Mutations in a minibinder against a Vagococcus thioredoxin domain-containing protein

The target is a thioredoxin domain-containing protein from Vagococcus: MELLNDIETVKKHIADEKLSLLYIGQENCSVCHGLKPQIKKIMSEFPDVYTMEVDAMDVPEVAGDFQVLTVPVVLLFVEGKEYLRKVRIIQTAQFKSEVEKIVTGYLSIAE

The starting minibinder is: QRRHGQQEEQQQEEQEQQQLEQQERQEEERLERIFTTVIRIARITGANLEERRALLLKLMALQ

In silico complex, binder last:
Amino acid sequence: MELLNDIETVKKHIADEKLSLLYIGQENCSVCHGLKPQIKKIMSEFPDVYTMEVDAMDVPEVAGDFQVLTVPVVLLFVEGKEYLRKVRIIQTAQFKSEVEKIVTGYLSIAE
Amino acid sequence: QRRHGQQEEQQQEEQEQQQLEQQERQEEERLERIFTTVIRIARITGANLEERRALLLKLMALQ
Repeated sequence: MELLNDIETVKKHIADEKLSLLYIGQENCSVCHGLKPQIKKIMSEFPDVYTMEVDAMDVPEVAGDFQVLTVPVVLLFVEGKEYLRKVRIIQTAQFKSEVEKIVTGYLSIAE
Repeated sequence: QRRHGQQEEQQQEEQEQQQLEQQERQEEERLERIFTTVIRIARITGANLEERRALLLKLMALQ
């Protein structure tokens, strides 16, 4: 996942990438420390998804722009529109299944 | 006496959680139907990749 520190770069990727994932965490978040490696491992199975990460203290605009009340938050975008939002992800197997359905469905259009 | 009020609050919270989960499933199902529609139309019309993506964007905008 690419660590970004600028809200405009985040928004540009969401608009330009066909499939993108935004992970929002904080350095001093213990839940984030456990979750981030699991998300990174899952998303390694979906190379067609551009993955990016922000720290909410470094990029405070994410709270207003993406309606983030607490961390961690994981967002998935299809053609710039948000279709998946996970807050406090406990069921990573379910998250992987949901990502797989969206990514497989989107890619099937090209086949 | 707060037993009645706590039960209503717990029921409201559970209903809100269920509605959010249902809304997420409905959005995913809607997206899957859009994908299926694009594929079906592309097979009928012989649409190329650019035409398929343009149709996808149109259908997503209608949501």

All structures and binding outcomes here are computed predictions, and none comes from an experiment.

The first variant puts isoleucine in place of Met60, on the binder's second helix. The methionine lies against target Val78, Glu79, Lys81 and Tyr83, with a backbone hydrogen bond to Lys81. Predicted binding is weaker. No reliable pose emerges, and perhaps the shorter, branched side chain cannot span this patch. The template, meaning the best design so far, remains the starting sequence.

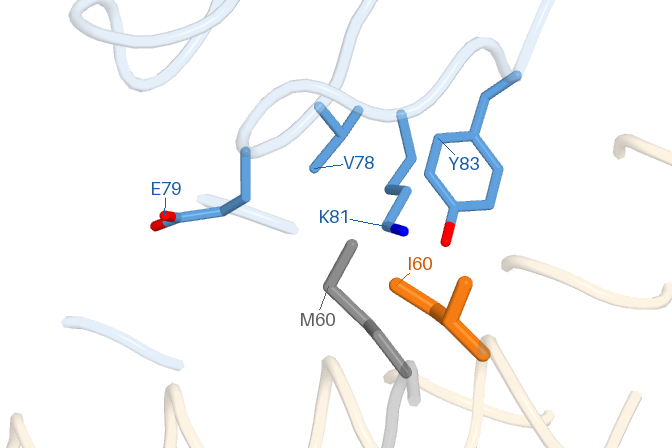
Isoleucine in place of binder Met60, with the old side chain gray, the new one orange and target Val78, Glu79, Lys81 and Tyr83 blue. Dashes in these pictures mark polar contacts in a single prediction; the text counts only contacts that most of the models share.

Next comes valine in place of Leu56, a second-helix residue resting on target Tyr106 and Ile109. The change badly hurts modelled binding. The binder's placement becomes uncertain, and valine is probably too short here.

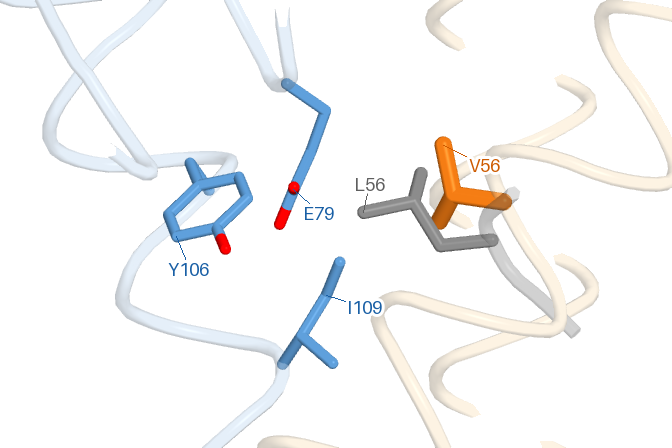
Valine in place of binder Leu56, overlaid on the template's pose beside target Glu79, Tyr106 and Ile109.

Leucine in place of Met60 revisits the patch around target Val78 and Tyr83. The predicted verdict is a large loss. There is no dependable pose, but with both branched replacements failing, methionine's slender, flexible shape seems to matter.

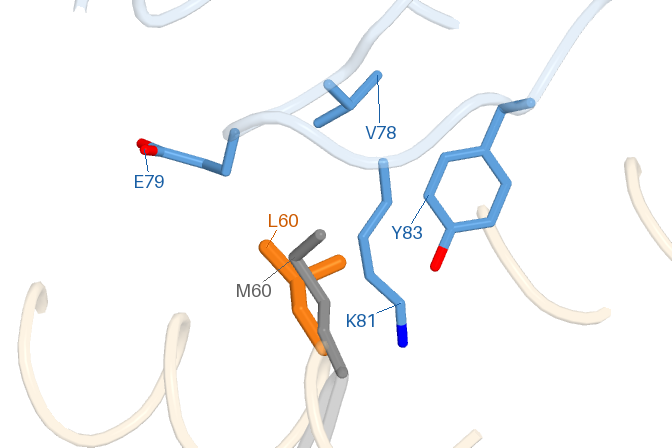
Leucine in place of binder Met60, overlaid on the template's pose beside target Val78, Glu79, Lys81 and Tyr83.

On the first helix, one variant combines glutamate in place of Gln7, glutamine in place of Glu16 and phenylalanine in place of Leu31. Only the leucine has steady partners, target Tyr83 and Ile102. Computed affinity falls far below the template's. The complex is poorly defined; crowding by the ring is plausible, although the mutations cannot be separated.

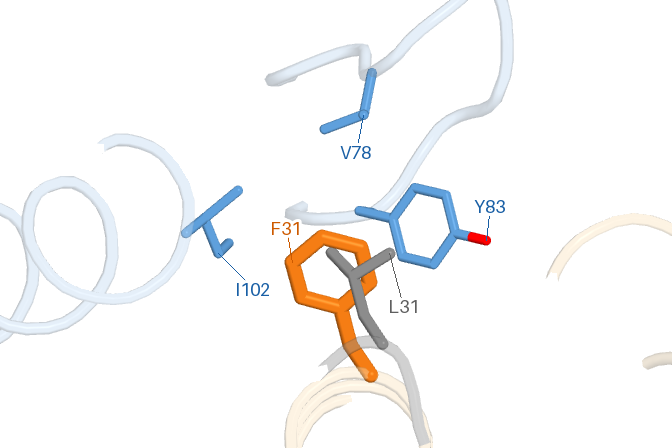
Phenylalanine in place of binder Leu31, near target Val78, Tyr83 and Ile102.

Arginine in place of Ile39 changes a first-helix residue that touches target Ser108 and Ile109. It appears to improve predicted binding greatly. The arginine lies against Ser108 and hydrogen bonds to it, which suggests that a long polar side chain suits this spot. Elsewhere, binder Glu32 reaches target Lys101, while binder Arg52 stops packing against target Ile109. This variant becomes the template.

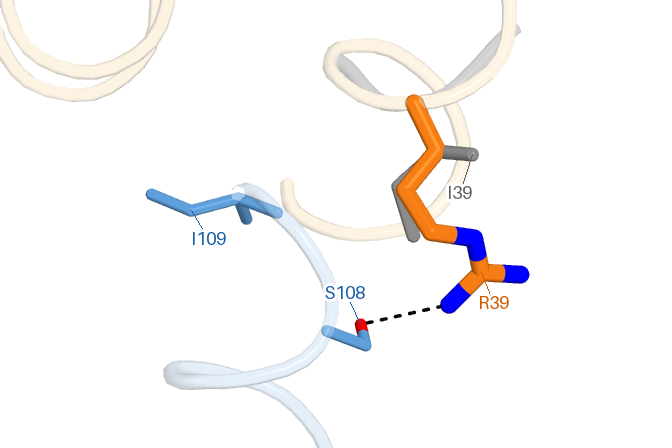
Arginine in place of binder Ile39, near target Ser108 and Ile109.

Tyrosine in place of Leu31 alters the contact with target Tyr83 and Ile102, this time as a single mutation. Binding is predicted to be much weaker. No convincing pose results, and the likeliest reading is that an aromatic ring is too bulky here.

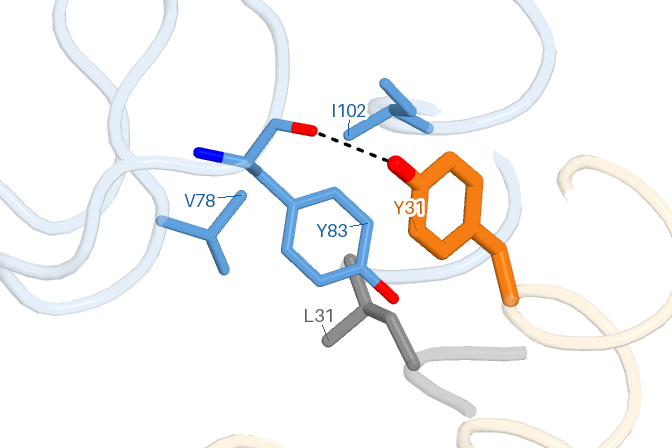
Tyrosine in place of binder Leu31, near target Val78, Tyr83 and Ile102.

The next variant has glutamine in place of Glu24, alanine in place of Val38 and isoleucine in place of Arg39. The glutamate touches target Leu84 and hydrogen bonds to the Arg85 backbone, while the valine and arginine meet target Ile109 and Ser108, respectively. Together the changes severely hurt computed binding. The pose is unresolved. Giving up the arginine probably contributes, but the other mutations may too.

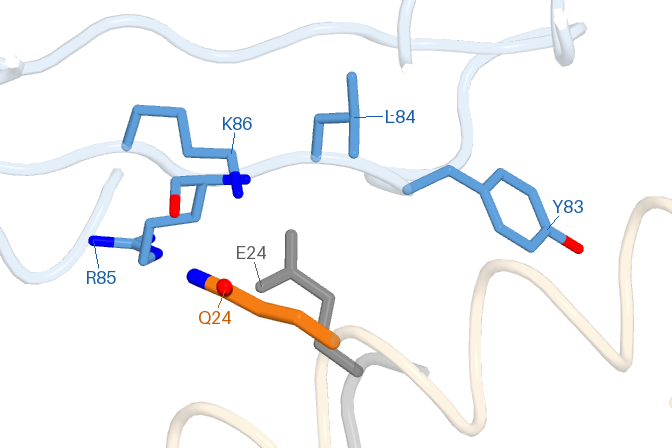
Glutamine in place of binder Glu24, overlaid on the template's pose beside target Tyr83, Leu84, Arg85 and Lys86.

Valine in place of Leu56, opposite target Tyr106 and Ile109, is now tried with binder Arg39 present. The prediction is a heavy loss. Valine keeps the Ile109 contact but loses Tyr106, so leucine's extra length seems necessary to bridge the two.

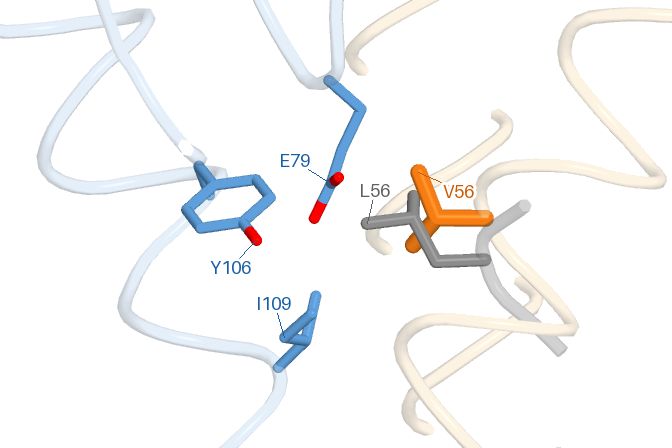
Valine in place of binder Leu56, near target Glu79, Tyr106 and Ile109.

Aspartate in place of Arg53 reverses the charge of a second-helix residue that touches target Lys18 and forms a salt bridge with target Glu79. In silico, affinity declines sharply from the template's. The new contacts are uncertain, but aspartate cannot keep that bridge and may repel the glutamate.

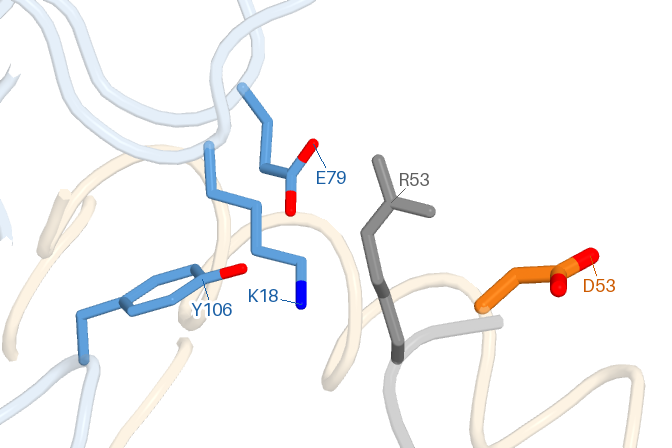
Aspartate in place of binder Arg53, overlaid on the template's pose beside target Lys18, Glu79 and Tyr106.

Phenylalanine in place of Val38 enlarges a side chain that sits against target Ile109. This appears to impair modelled binding severely. The binder finds no clear placement, possibly because the ring needs more room than the site offers.

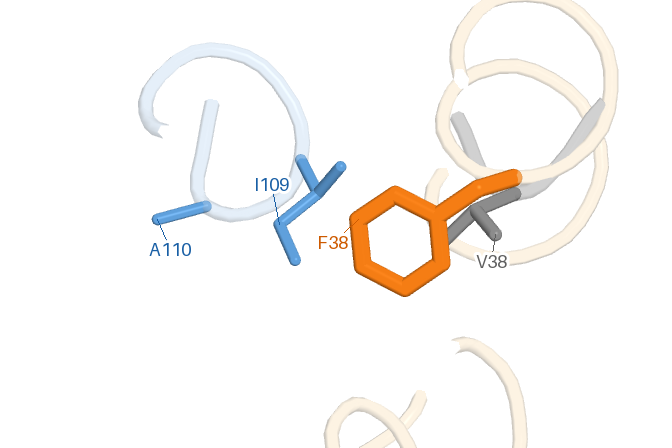
Phenylalanine in place of binder Val38, overlaid on the template's pose beside target Ile109 and Ala110.

Asparagine in place of Leu31 puts an amide where leucine meets target Tyr83 and Ile102. Expected binding is far weaker. No trustworthy pose is available, but taken with the aromatic replacements, this suggests that the site needs both moderate size and nonpolar character.

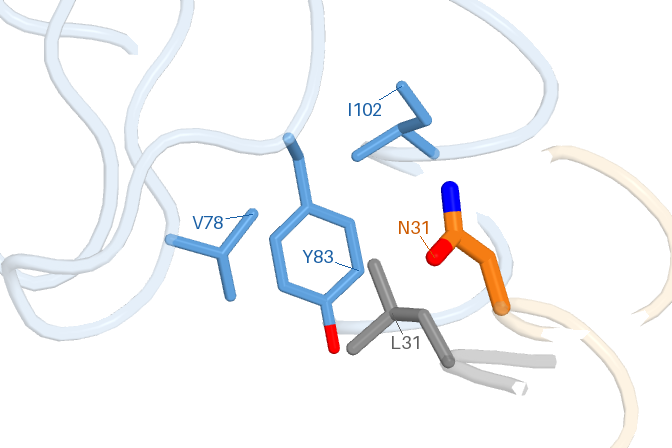
Asparagine in place of binder Leu31, near target Val78, Tyr83 and Ile102.

Another variant carries tyrosine in place of Glu27, lysine in place of Phe35 and arginine in place of Leu57. On the target, the glutamate grazes Tyr83, the phenylalanine covers Gly105, Tyr106 and Ile109, and the leucine touches Glu79. The combination hurts predicted binding badly. With no settled pose, a charge on the phenylalanine's hydrophobic patch is a reasonable suspect, though its effect is not isolated.

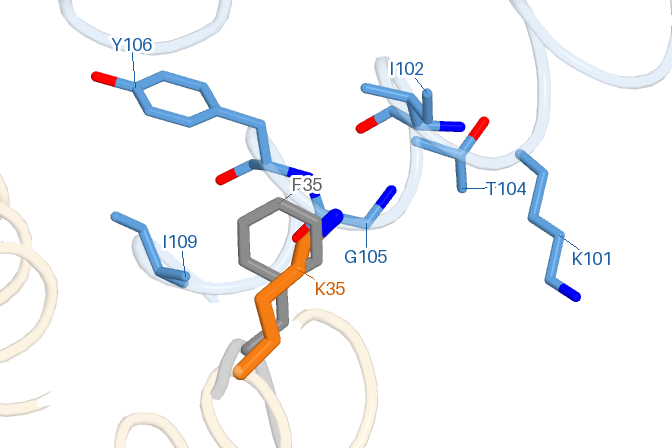
Lysine in place of binder Phe35, overlaid on the template's pose beside target Ile102, Gly105, Tyr106 and Ile109.

Glutamine in place of Glu24 and isoleucine in place of Arg39 now join leucine in place of Met60. On the target, the glutamate meets Leu84 and Arg85, the arginine Ser108, and the methionine Val78, Glu79 and Tyr83. The computed verdict is a large loss. The glutamine keeps the backbone hydrogen bond, but the isoleucine trades target Ser108 for Ile109 and the leucine misses target Val78. Those two shifts are the likely cause, in line with the earlier single mutations.

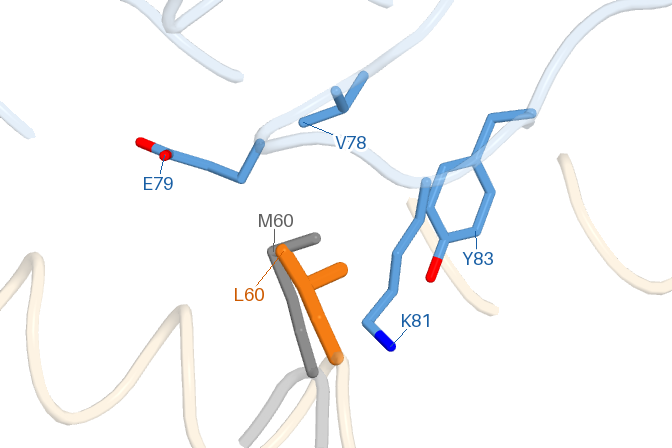
Leucine in place of binder Met60, near target Val78, Glu79, Lys81 and Tyr83.

Glutamine in place of Glu28 neutralizes a first-helix residue that touches target Leu84 and lies near target Glu98. Modelled affinity rises far above the template's. The glutamine hydrogen bonds to the backbone of target Tyr83 and rests on Ile102, while binder Leu31 shifts from target Ile102 to Val78. The amide probably helps both by relieving repulsion and by supplying a hydrogen bond donor. The template now carries Gln28 and Arg39.

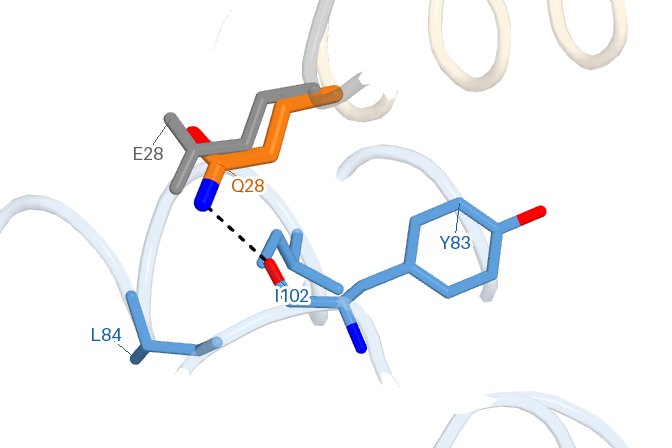
Glutamine in place of binder Glu28, near target Tyr83, Leu84 and Ile102.

Lysine in place of Leu49 changes the second helix's contact with target Ala110. It appears to weaken predicted binding greatly. The lysine touches target Ala110 and Glu111, and the first helix picks up some contacts. However, binder Arg52 loses a hydrogen bond to the target's Glu111 backbone, and binder Leu31 and Arg39 lose packing against target Val78 and Ser108, respectively. Leucine may seat this end of the binder better.

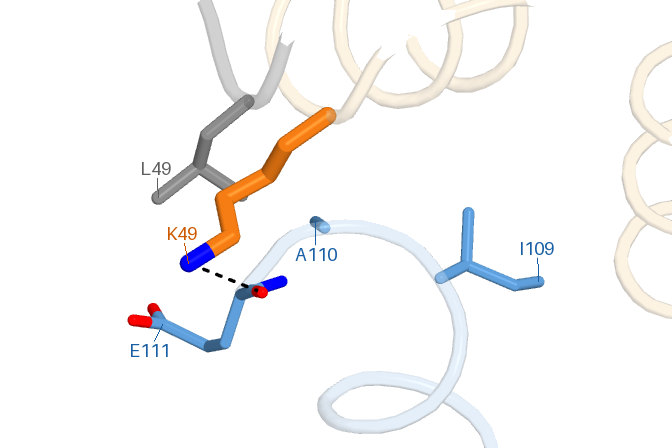
Lysine in place of binder Leu49, near target Ile109, Ala110 and Glu111.

Next are asparagine in place of Glu27, tryptophan in place of Glu32 and leucine in place of Phe35. Binder Glu27 forms a salt bridge with target Lys81 and touches Tyr83, binder Glu32 meets target Lys101, and the phenylalanine spans target Gly105, Tyr106 and Ile109. The set hurts computed binding. Tryptophan retains the Lys101 contact, but the salt bridge goes and leucine falls short of Ile109. Binder Gln28 also leaves target Ile102, and binder Arg39 loses its hydrogen bond. Reduced hydrophobic coverage may matter, though no single mutation can be blamed.

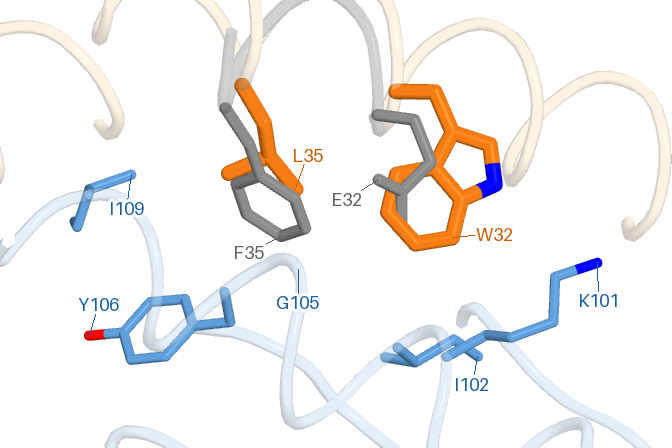
Leucine in place of binder Phe35 and tryptophan in place of binder Glu32, near target Lys101, Ile102, Gly105, Tyr106 and Ile109.

Aspartate in place of Gln28 changes the residue that bonds to the target's Tyr83 backbone and touches its Ile102. The predicted verdict is a steep loss. Aspartate forms a salt bridge with target Lys101 but gives up both earlier contacts. Binder Glu24 also loses target Leu84 and Arg85, and binder Glu27 its salt bridge. As with glutamate, an acid here seems to hinder seating along the target's strand.

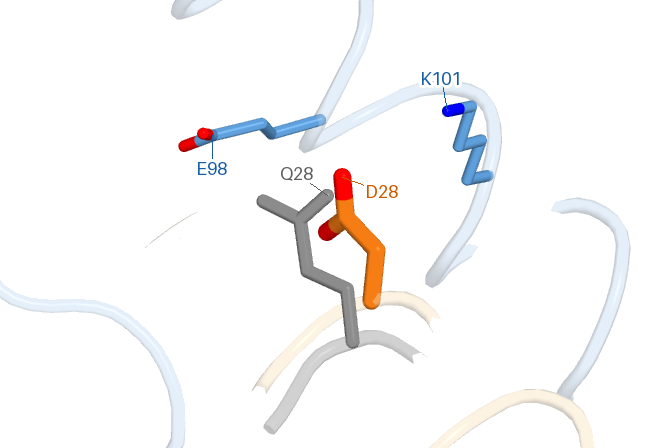
Aspartate in place of binder Gln28, with the template overlaid on the new pose beside target Glu98 and Lys101.

Asparagine in place of Glu24 comes with alanine in place of Glu27 and phenylalanine in place of Glu32. On the target, the first glutamate meets Leu84 and Arg85, the second Lys81 and Tyr83, and the third Lys101. In silico, affinity improves over the template's. Asparagine preserves the packing and backbone hydrogen bond, alanine drops the salt bridge and only brushes target Tyr83, and phenylalanine covers target Lys101 and Ile102. Farther along, binder Glu13 and Glu16 form salt bridges with target Arg88, and the former also touches target Ile89. Broader packing and a longer interface may explain the gain, which belongs to the mutations jointly. All three are kept.

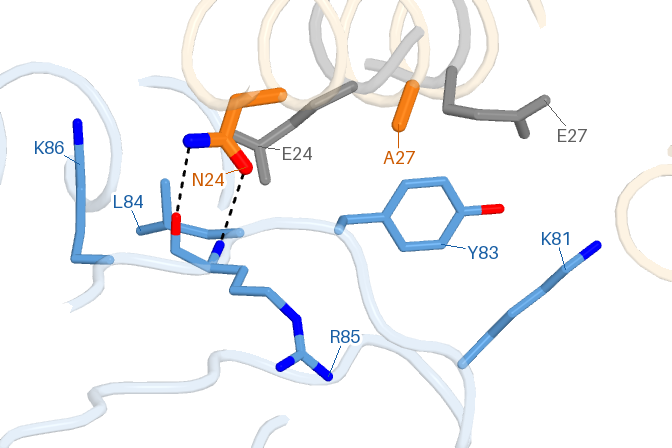
Asparagine in place of binder Glu24 and alanine in place of binder Glu27, near target Lys81, Tyr83, Leu84 and Arg85.

The best design overall carries Asn24, Ala27, Gln28, Phe32 and Arg39. Its interface is confidently modelled, and it is predicted to bind far better than the start. Its sequence is: QRRHGQQEEQQQEEQEQQQLEQQNRQAQERLFRIFTTVRRIARITGANLEERRALLLKLMALQ

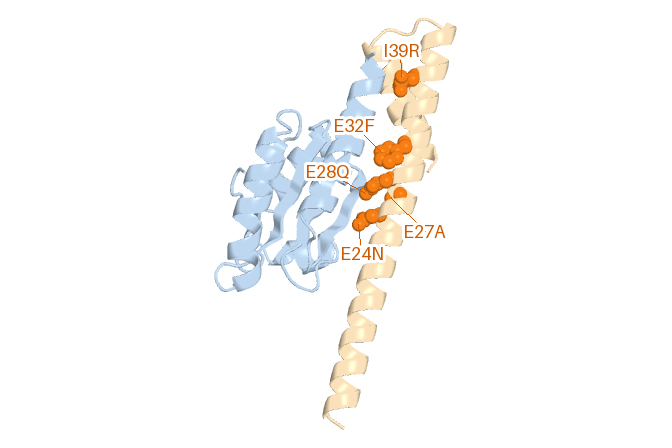
The final complex, with the target pale blue, the binder pale orange and side chains that differ from the start as orange spheres.

Against this target, the predictions favor a closely fitted hydrophobic center. Binder Leu31 and Met60 cover the region around target Val78 and Tyr83, while binder Phe35 and Leu56 span target Tyr106 and Ile109, flanked by the binder's Val38 and Leu49. They disfavor aromatic rings or asparagine at binder position 31, a bulky ring at 38, lysine at 49, shortening at 56 and branching at 60. Phe35 looks worth keeping, though it is only replaced alongside other mutations.

Around that center, the clearest predicted gains come from a neutral amide at binder position 28, reaching the target's Tyr83 backbone, and arginine at 39, beside target Ser108. Binder Asn24, Ala27 and Phe32 are favored as a set. The predictions also favor keeping binder Arg53 opposite target Glu79, and avoiding acidic side chains at binder positions 28 and 53.